Mutating a minibinder against a HIT domain-containing protein

Target sequence: MKTIFSKIINKEIKADIVYEDDDIIAFKDIYPAAPIHILFVPKKEIQNLAYATEDDLILLGKIQLAIAKVARDLGIDKEGYRVVSNIGDFGGQTVQQMHYHLLGGKKLGTKMD

Starting binder sequence: GKISVEELSEVFKEVIIRSKDATYSELGQKFDKALDEKYGFNNFSEEEKRRYWEIVKNNLDELVDEALEAIEELEEQQ

Predicted structure:
């Protein structure tokens, strides 16, 4: 899998890293859609959620917990935030590597498209 | 539009080549600045800006690959 995110994981492209462990890297988006816009990328190469299997159960849980931790560290846990993963063309996926968006720092509204 | 996909590609490639030490989020800022200098991008409506940002995001992997290949070629000439 050879994407911009794989290059960030391999340190070929620098990123503003907010969180990193053995399984997950999180960094600021190139064009933030909100005052806080962080991408969470598992280091395991998975195209998107539709390609996840039972073997990914713990990893998927770790991604959610990492998001919640960063949201608390950034001080947006009480006011609230949005977590999004875009799957496929109709889902708006533009980089073909699994990632979750953390969006916050402003009121986001309820419209989902 | 006011800027073709080919023109966006050239500017983004130049920004990556000239900004080897920039982070992923810094590249976005540098690209917007370069577009403003060449095309007056800061005067574009927010809707127009979002449309160009979407074009970049849709082509990001190809643009980065092309820029990194160009950097590699320049370094081989040294």
């Amino acid at each position: 899998m050879k994407t911009i995110f794989s290059k960030i994981i391999n340190k070929e492209i620098k990123a503003d890293i907010v969180y990193e462990d053995d399984d997950i890297i999180a960094f600021k988006d190139i064009y933030p859609a909100a005052p806080i816009h962080i991408l969470f990328v598992p280091k395991k190469e998975i195209q998107n959620l539709a390609y996840a299997t039972e073997d990914d159960l713990i990893l998927l849980g770790k991604i959610q917990l990492a998001i919640a931790k960063v949201a608390r560290d950034l001080g947006i846990d009480k006011e609230g935030y949005r977590v999004v993963s875009n799957i496929g063309d109709f889902g708006g996926q533009t980089v073909q590597q699994m990632h979750y968006h953390l969006l916050g720092g402003k009121k986001l509204g309820t419209k989902m498209d | 539009g006011k800027i073709s996909v080919e023109e966006l590609s050239e500017v983004f490639k130049e920004v990556i080549i000239r900004s080897k030490d920039a982070t992923y989020s810094e590249l976005g800022q540098k690209f917007d600045k370069a577009l403003d200098e060449k095309y007056g991008f800061n005067n574009f409506s927010e809707e127009e800006k979002r449309r160009y940002w979407e074009i970049v995001k849709n082509n990001l992997d190809e643009l980065v690959d092309e820029a990194l290949e160009a950097i590699e070629e320049l370094e081989e000439q040294q």

The structures and binding effects described here were computed, not observed in experiments.

1. The binder was changed by G28S, and a large impairment of binding was predicted. G28, in the second helix, had only grazed target I30 and Y31. Serine rested against I30 and hydrogen-bonded to its backbone, but binder Y24 lost contact with target F5. Even a small side chain here may have shifted the helix, costing more than the hydrogen bond returned.

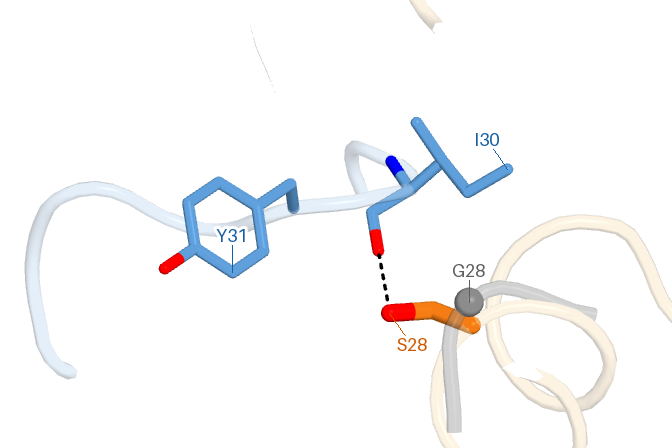
G28S beside target I30 and Y31, with the old side chain in gray, the new one in orange and target residues in blue. Dashes in these pictures mark polar contacts in a single prediction; some don't hold up in repeat predictions, and the text doesn't count them.

2. As a result of V56L, predicted affinity held about steady. In the third helix, leucine lay against target Y31 as valine had. Binder G28 and D32 gained contacts with Y31, and binder V64 with target I13, without apparent benefit. The starting design was kept.

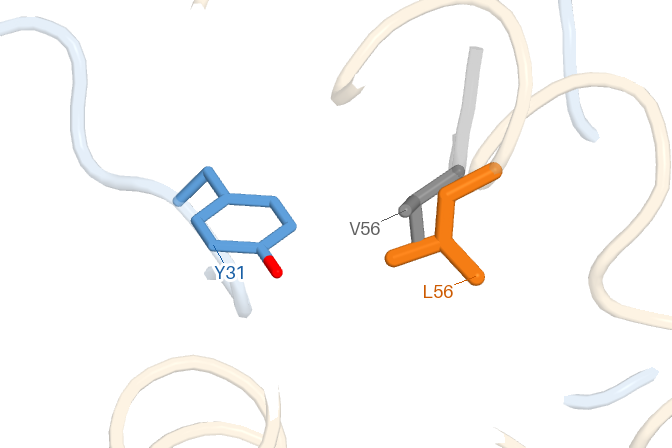
V56L beside target Y31.

3. Under E26Q, the modelled affinity hardly moved. E26, in the second helix, had placed a negative charge near target D16, whereas neutral glutamine only brushed that residue. Removing like charges can help, but this repulsion was probably weak, and the mutation was not retained.

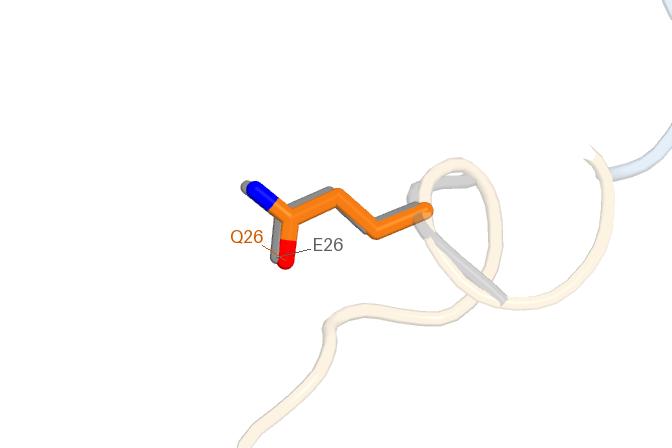
E26Q, with no target residue close enough to be drawn.

4. When F12R/T23V/D32M was assessed, the binder was predicted to fall far short of the best design so far, and no reliable bound structure emerged. F12, in the first helix, had covered target I30, and D32, in the second, had grazed Y31. Loop residue T23 had lain along target K14, A15 and D16, hydrogen-bonding to D16. Arginine brought charge to a nonpolar contact and valine lacked threonine's hydroxyl, but the effects could not be separated.

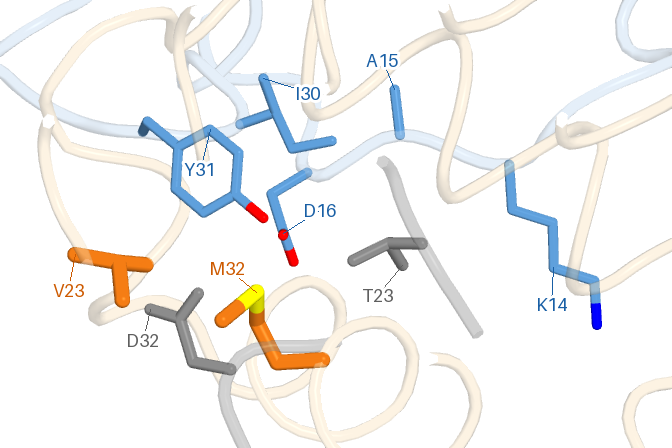
T23V and D32M laid onto the earlier design's pose, with target K14, A15, D16, I30 and Y31.

5. The binder was changed by Y24K; what followed was a severe predicted impairment, with no dependable binding pose. Y24, in the second helix, had nestled among target I4, F5, I8, A15, F27, D29 and I30, its backbone hydrogen-bonded to that of K14. A flexible, charged lysine was probably a poor substitute for a ring in this largely hydrophobic pocket.

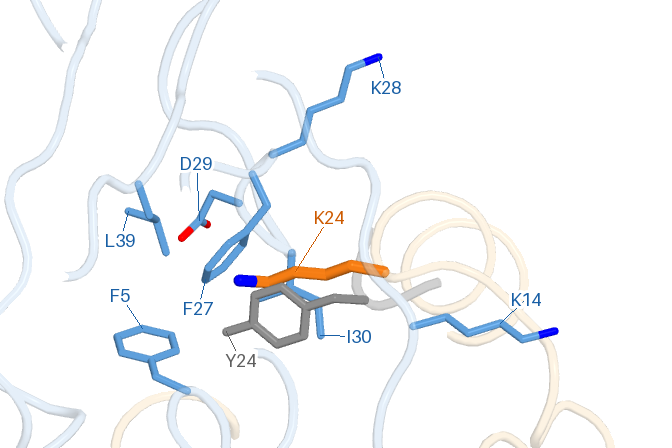
Y24K laid onto the earlier design's pose, with target F5, K14, F27, K28, D29, I30 and L39.

6. With V56I, the expected affinity was essentially unchanged. Isoleucine kept the contact with target Y31, and binder V64 again reached target I13. Valine, leucine and isoleucine thus appeared interchangeable against this ring, and valine stayed.

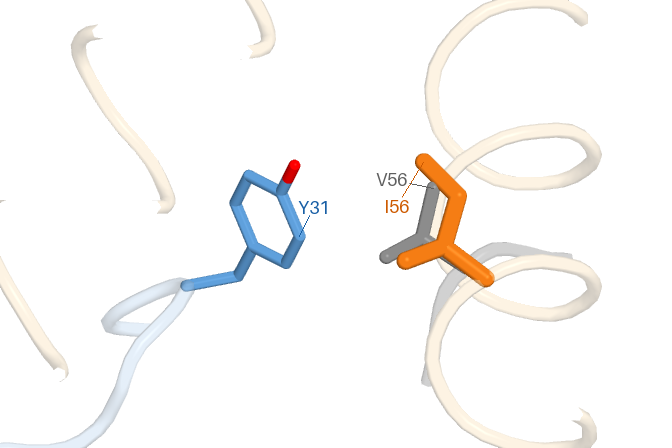
V56I beside target Y31.

7. Under Y24E, predicted affinity moved sharply downward. The tyrosine's packing around target I4, I8 and F27 gave way to a complex that could not be modelled with confidence. Since both charges had fared badly here, the likely problem was trading an aromatic ring for any charged group.

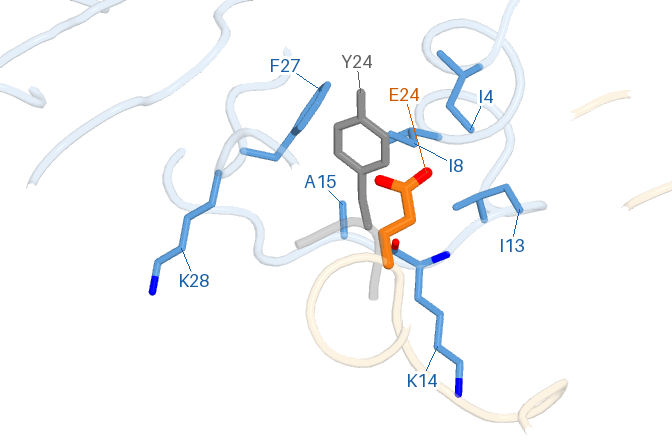
Y24E laid onto the earlier design's pose, with target I4, I8, I13, K14, A15, F27 and K28.

8. Assessed with L60Y, the binder underperformed the best design so far in the prediction. Leucine, in the third helix, had met target I4, while tyrosine also reached I30 and V95. Wider contact was therefore no guarantee of improvement; the bulky ring or its polar hydroxyl may have suited these aliphatic residues poorly.

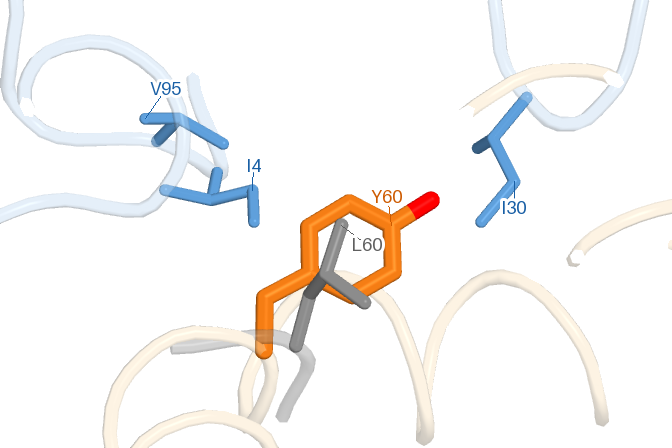
L60Y among target I4, I30 and V95.

9. The binder was changed by F41W, and the predicted result was enhanced binding. Neither aromatic residue at this loop position made steady contact with the target, so the contacts did not explain the gain. Tryptophan might have supported the binder's own fold. This became the best design so far, and W41 was carried forward.

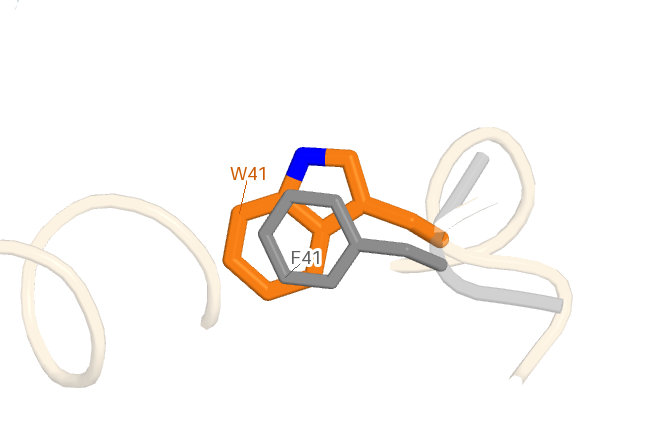
F41W, with no target residue close enough to be drawn.

10. As a result of E46S/L60K/L68A, computed affinity fell steeply, and the binder's placement became uncertain. All three positions lay in the third helix, where E46 had skimmed target Y31, L60 had met I4 and L68 had leaned on K7. Putting lysine beside a hydrophobic patch and trimming a leucine to alanine were both plausible causes, but neither was tested alone.

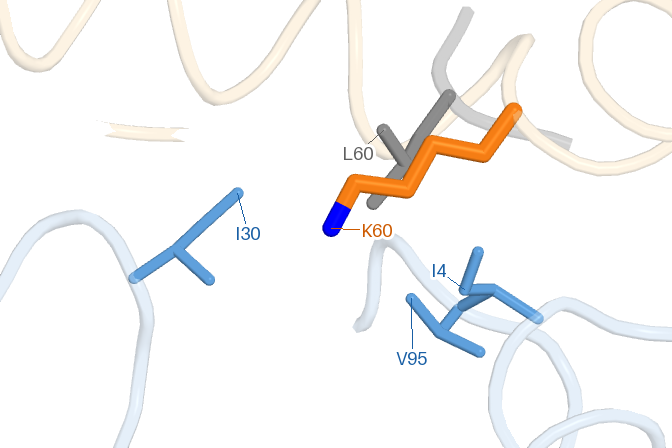
L60K with target I4, I30 and V95.

11. Under G28Y, the modelled affinity moved downward. Glycine had just reached target I30, whereas tyrosine pressed on both I30 and Y31. Meanwhile binder K57 lost its salt bridge to target D29, and binder L60 lost contact with target I4. Both side chains tried at position 28 had disrupted contacts elsewhere, suggesting that glycine let the binder settle against the target.

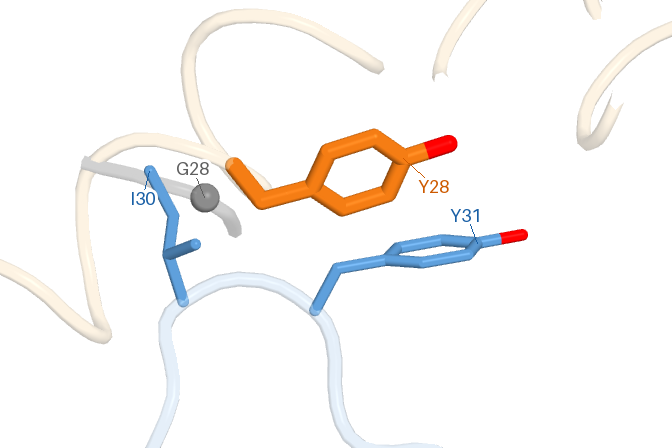
G28Y beside target I30 and Y31.

12. When K57L was assessed, the binder was predicted to outperform the best design so far. Lysine, in the third helix, had formed a salt bridge with target D29 and touched T94; leucine kept only the T94 contact. The salt bridge was evidently dispensable, perhaps because an exposed ion pair gains little over hydration, while leucine offers nonpolar surface and favors a helix. L57 was carried forward with W41.

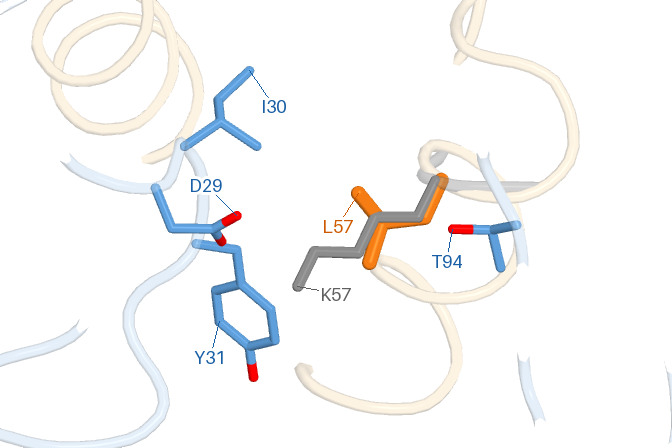
K57L with target D29, I30, Y31 and T94.

13. The binder was changed by W53I/L57S/D61I, and predicted binding was greatly impaired. Along the third helix, I53 kept the tryptophan's contact with target Y31 but not with I30, and S57 scarcely reached target T94. I61 touched target K2, T3 and K7 but could not reproduce the aspartate's hydrogen bond to the I4 backbone.

Elsewhere, binder F31 replaced F12 against target I30, and binder L68 left target K7. Binder V64 gained target I13, and binder D65 paired with target K2. The interface seemed to have shifted, though no single mutation could be blamed.

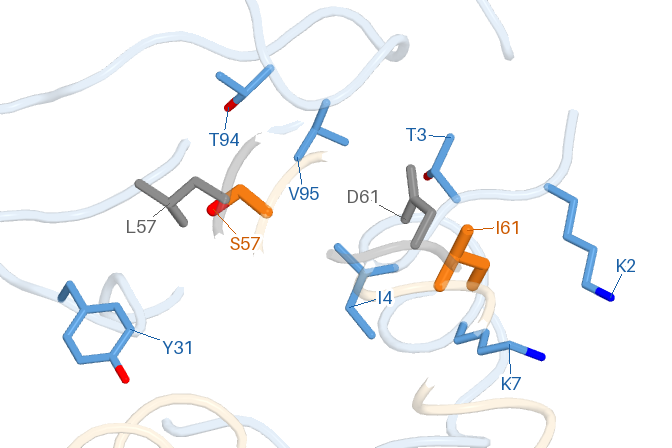
D61I and L57S with target K2, T3, I4, K7, Y31, T94 and V95.

14. After E76A, the expected affinity stayed about level. Near the end of the third helix, neither glutamate nor alanine had lasting contact with the target, consistent with the lack of effect. The mutation was left out.

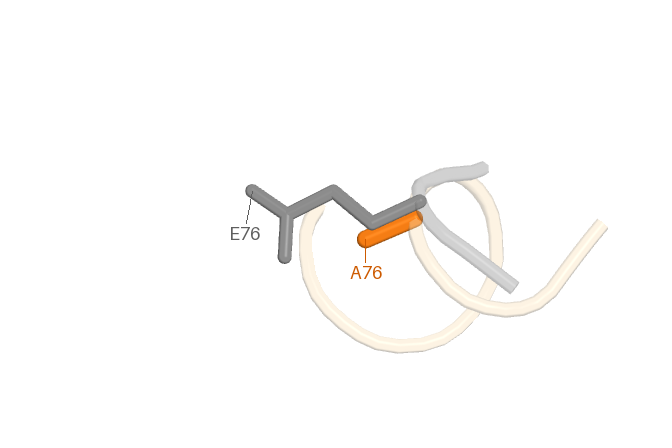
E76A, with no target residue close enough to be drawn.

15. Under L27I/D32E/L60I, predicted affinity moved upward. In the second helix, I27 grazed target I30 as leucine had, and the longer E32 just reached target Y31. I60 exchanged leucine's firmer packing on target I4 for light contact with I4, I30 and V95. Binder Y24 and V64 gained contacts with target A15 and I13, respectively, while binder S25 lost target K28. These conservative changes may have refined the fit, but none could be credited individually. All three were carried forward.

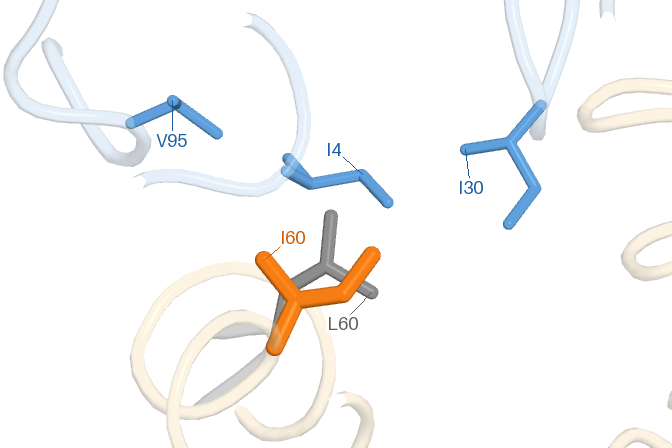
L60I among target I4, I30 and V95.

16. Assessed with N58A, the binder was predicted to perform much like the best design so far. Asparagine, in the third helix, had rested on target T94, which alanine hardly reached, and binder Y24 lost target A15. Neither contact appeared essential, and N58 remained.

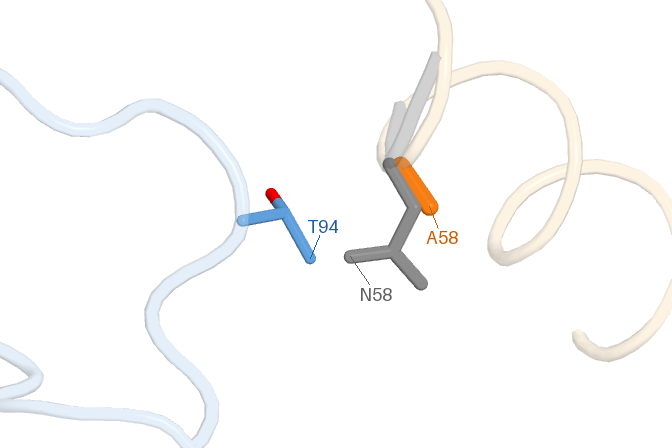
N58A beside target T94.

17. The binder was changed by T23S, with no net effect on predicted binding. Serine in this loop gave up packing against target D16 but kept the hydrogen bond to it, along with contacts to K14 and A15. The hydroxyl probably mattered more than threonine's methyl group. The mutation was not adopted.

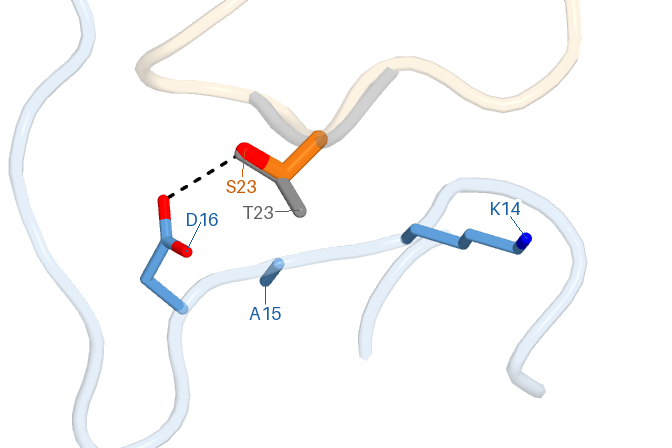
T23S with target K14, A15 and D16.

The best design overall was design 15, which differed from the start by L27I/D32E/F41W/K57L/L60I. Its interface was modelled with confidence, and it was predicted to bind far better than the starting binder.

Final binder sequence: GKISVEELSEVFKEVIIRSKDATYSEIGQKFEKALDEKYGWNNFSEEEKRRYWEIVLNNIDELVDEALEAIEELEEQQ

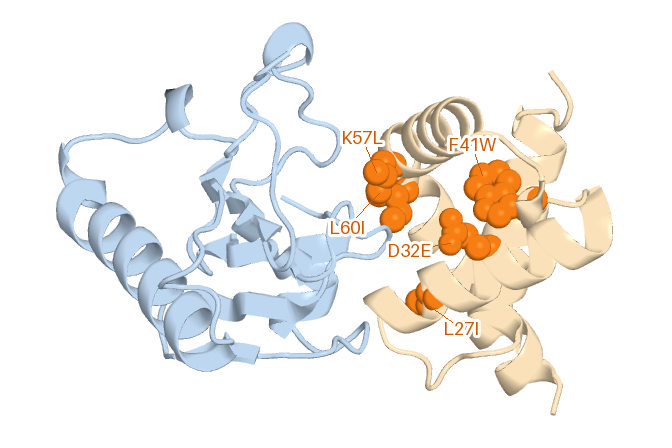
The final complex, with the target in pale blue, the binder in pale orange and the side chains that differ from the start as orange spheres.

Taken together, the predictions favored an aromatic anchor, binder Y24, in the pocket lined by target I4, F5, I8, F27 and I30, with glycine nearby at binder position 28. Nonpolar residues surrounded this anchor: binder F12 and W53 on target I30, W53 also on Y31, and V64 and L68 against target K7 and I13. Medium-sized aliphatic side chains suited binder positions 56, 57 and 60. Tryptophan was preferred at 41, although it made no steady contact with the target.

The favored design also kept hydrogen bonds from binder T23 and S25 to target D16 and from binder D61 to the target I4 backbone, plus salt bridges from binder D21 and D65 to target K14 and K7. None of these bonds was removed in isolation, so their individual worth remained uncertain. The predictions argued against charge at binder position 24, serine or tyrosine at 28, and tyrosine at 60, and against assuming that an extra contact or salt bridge must strengthen binding.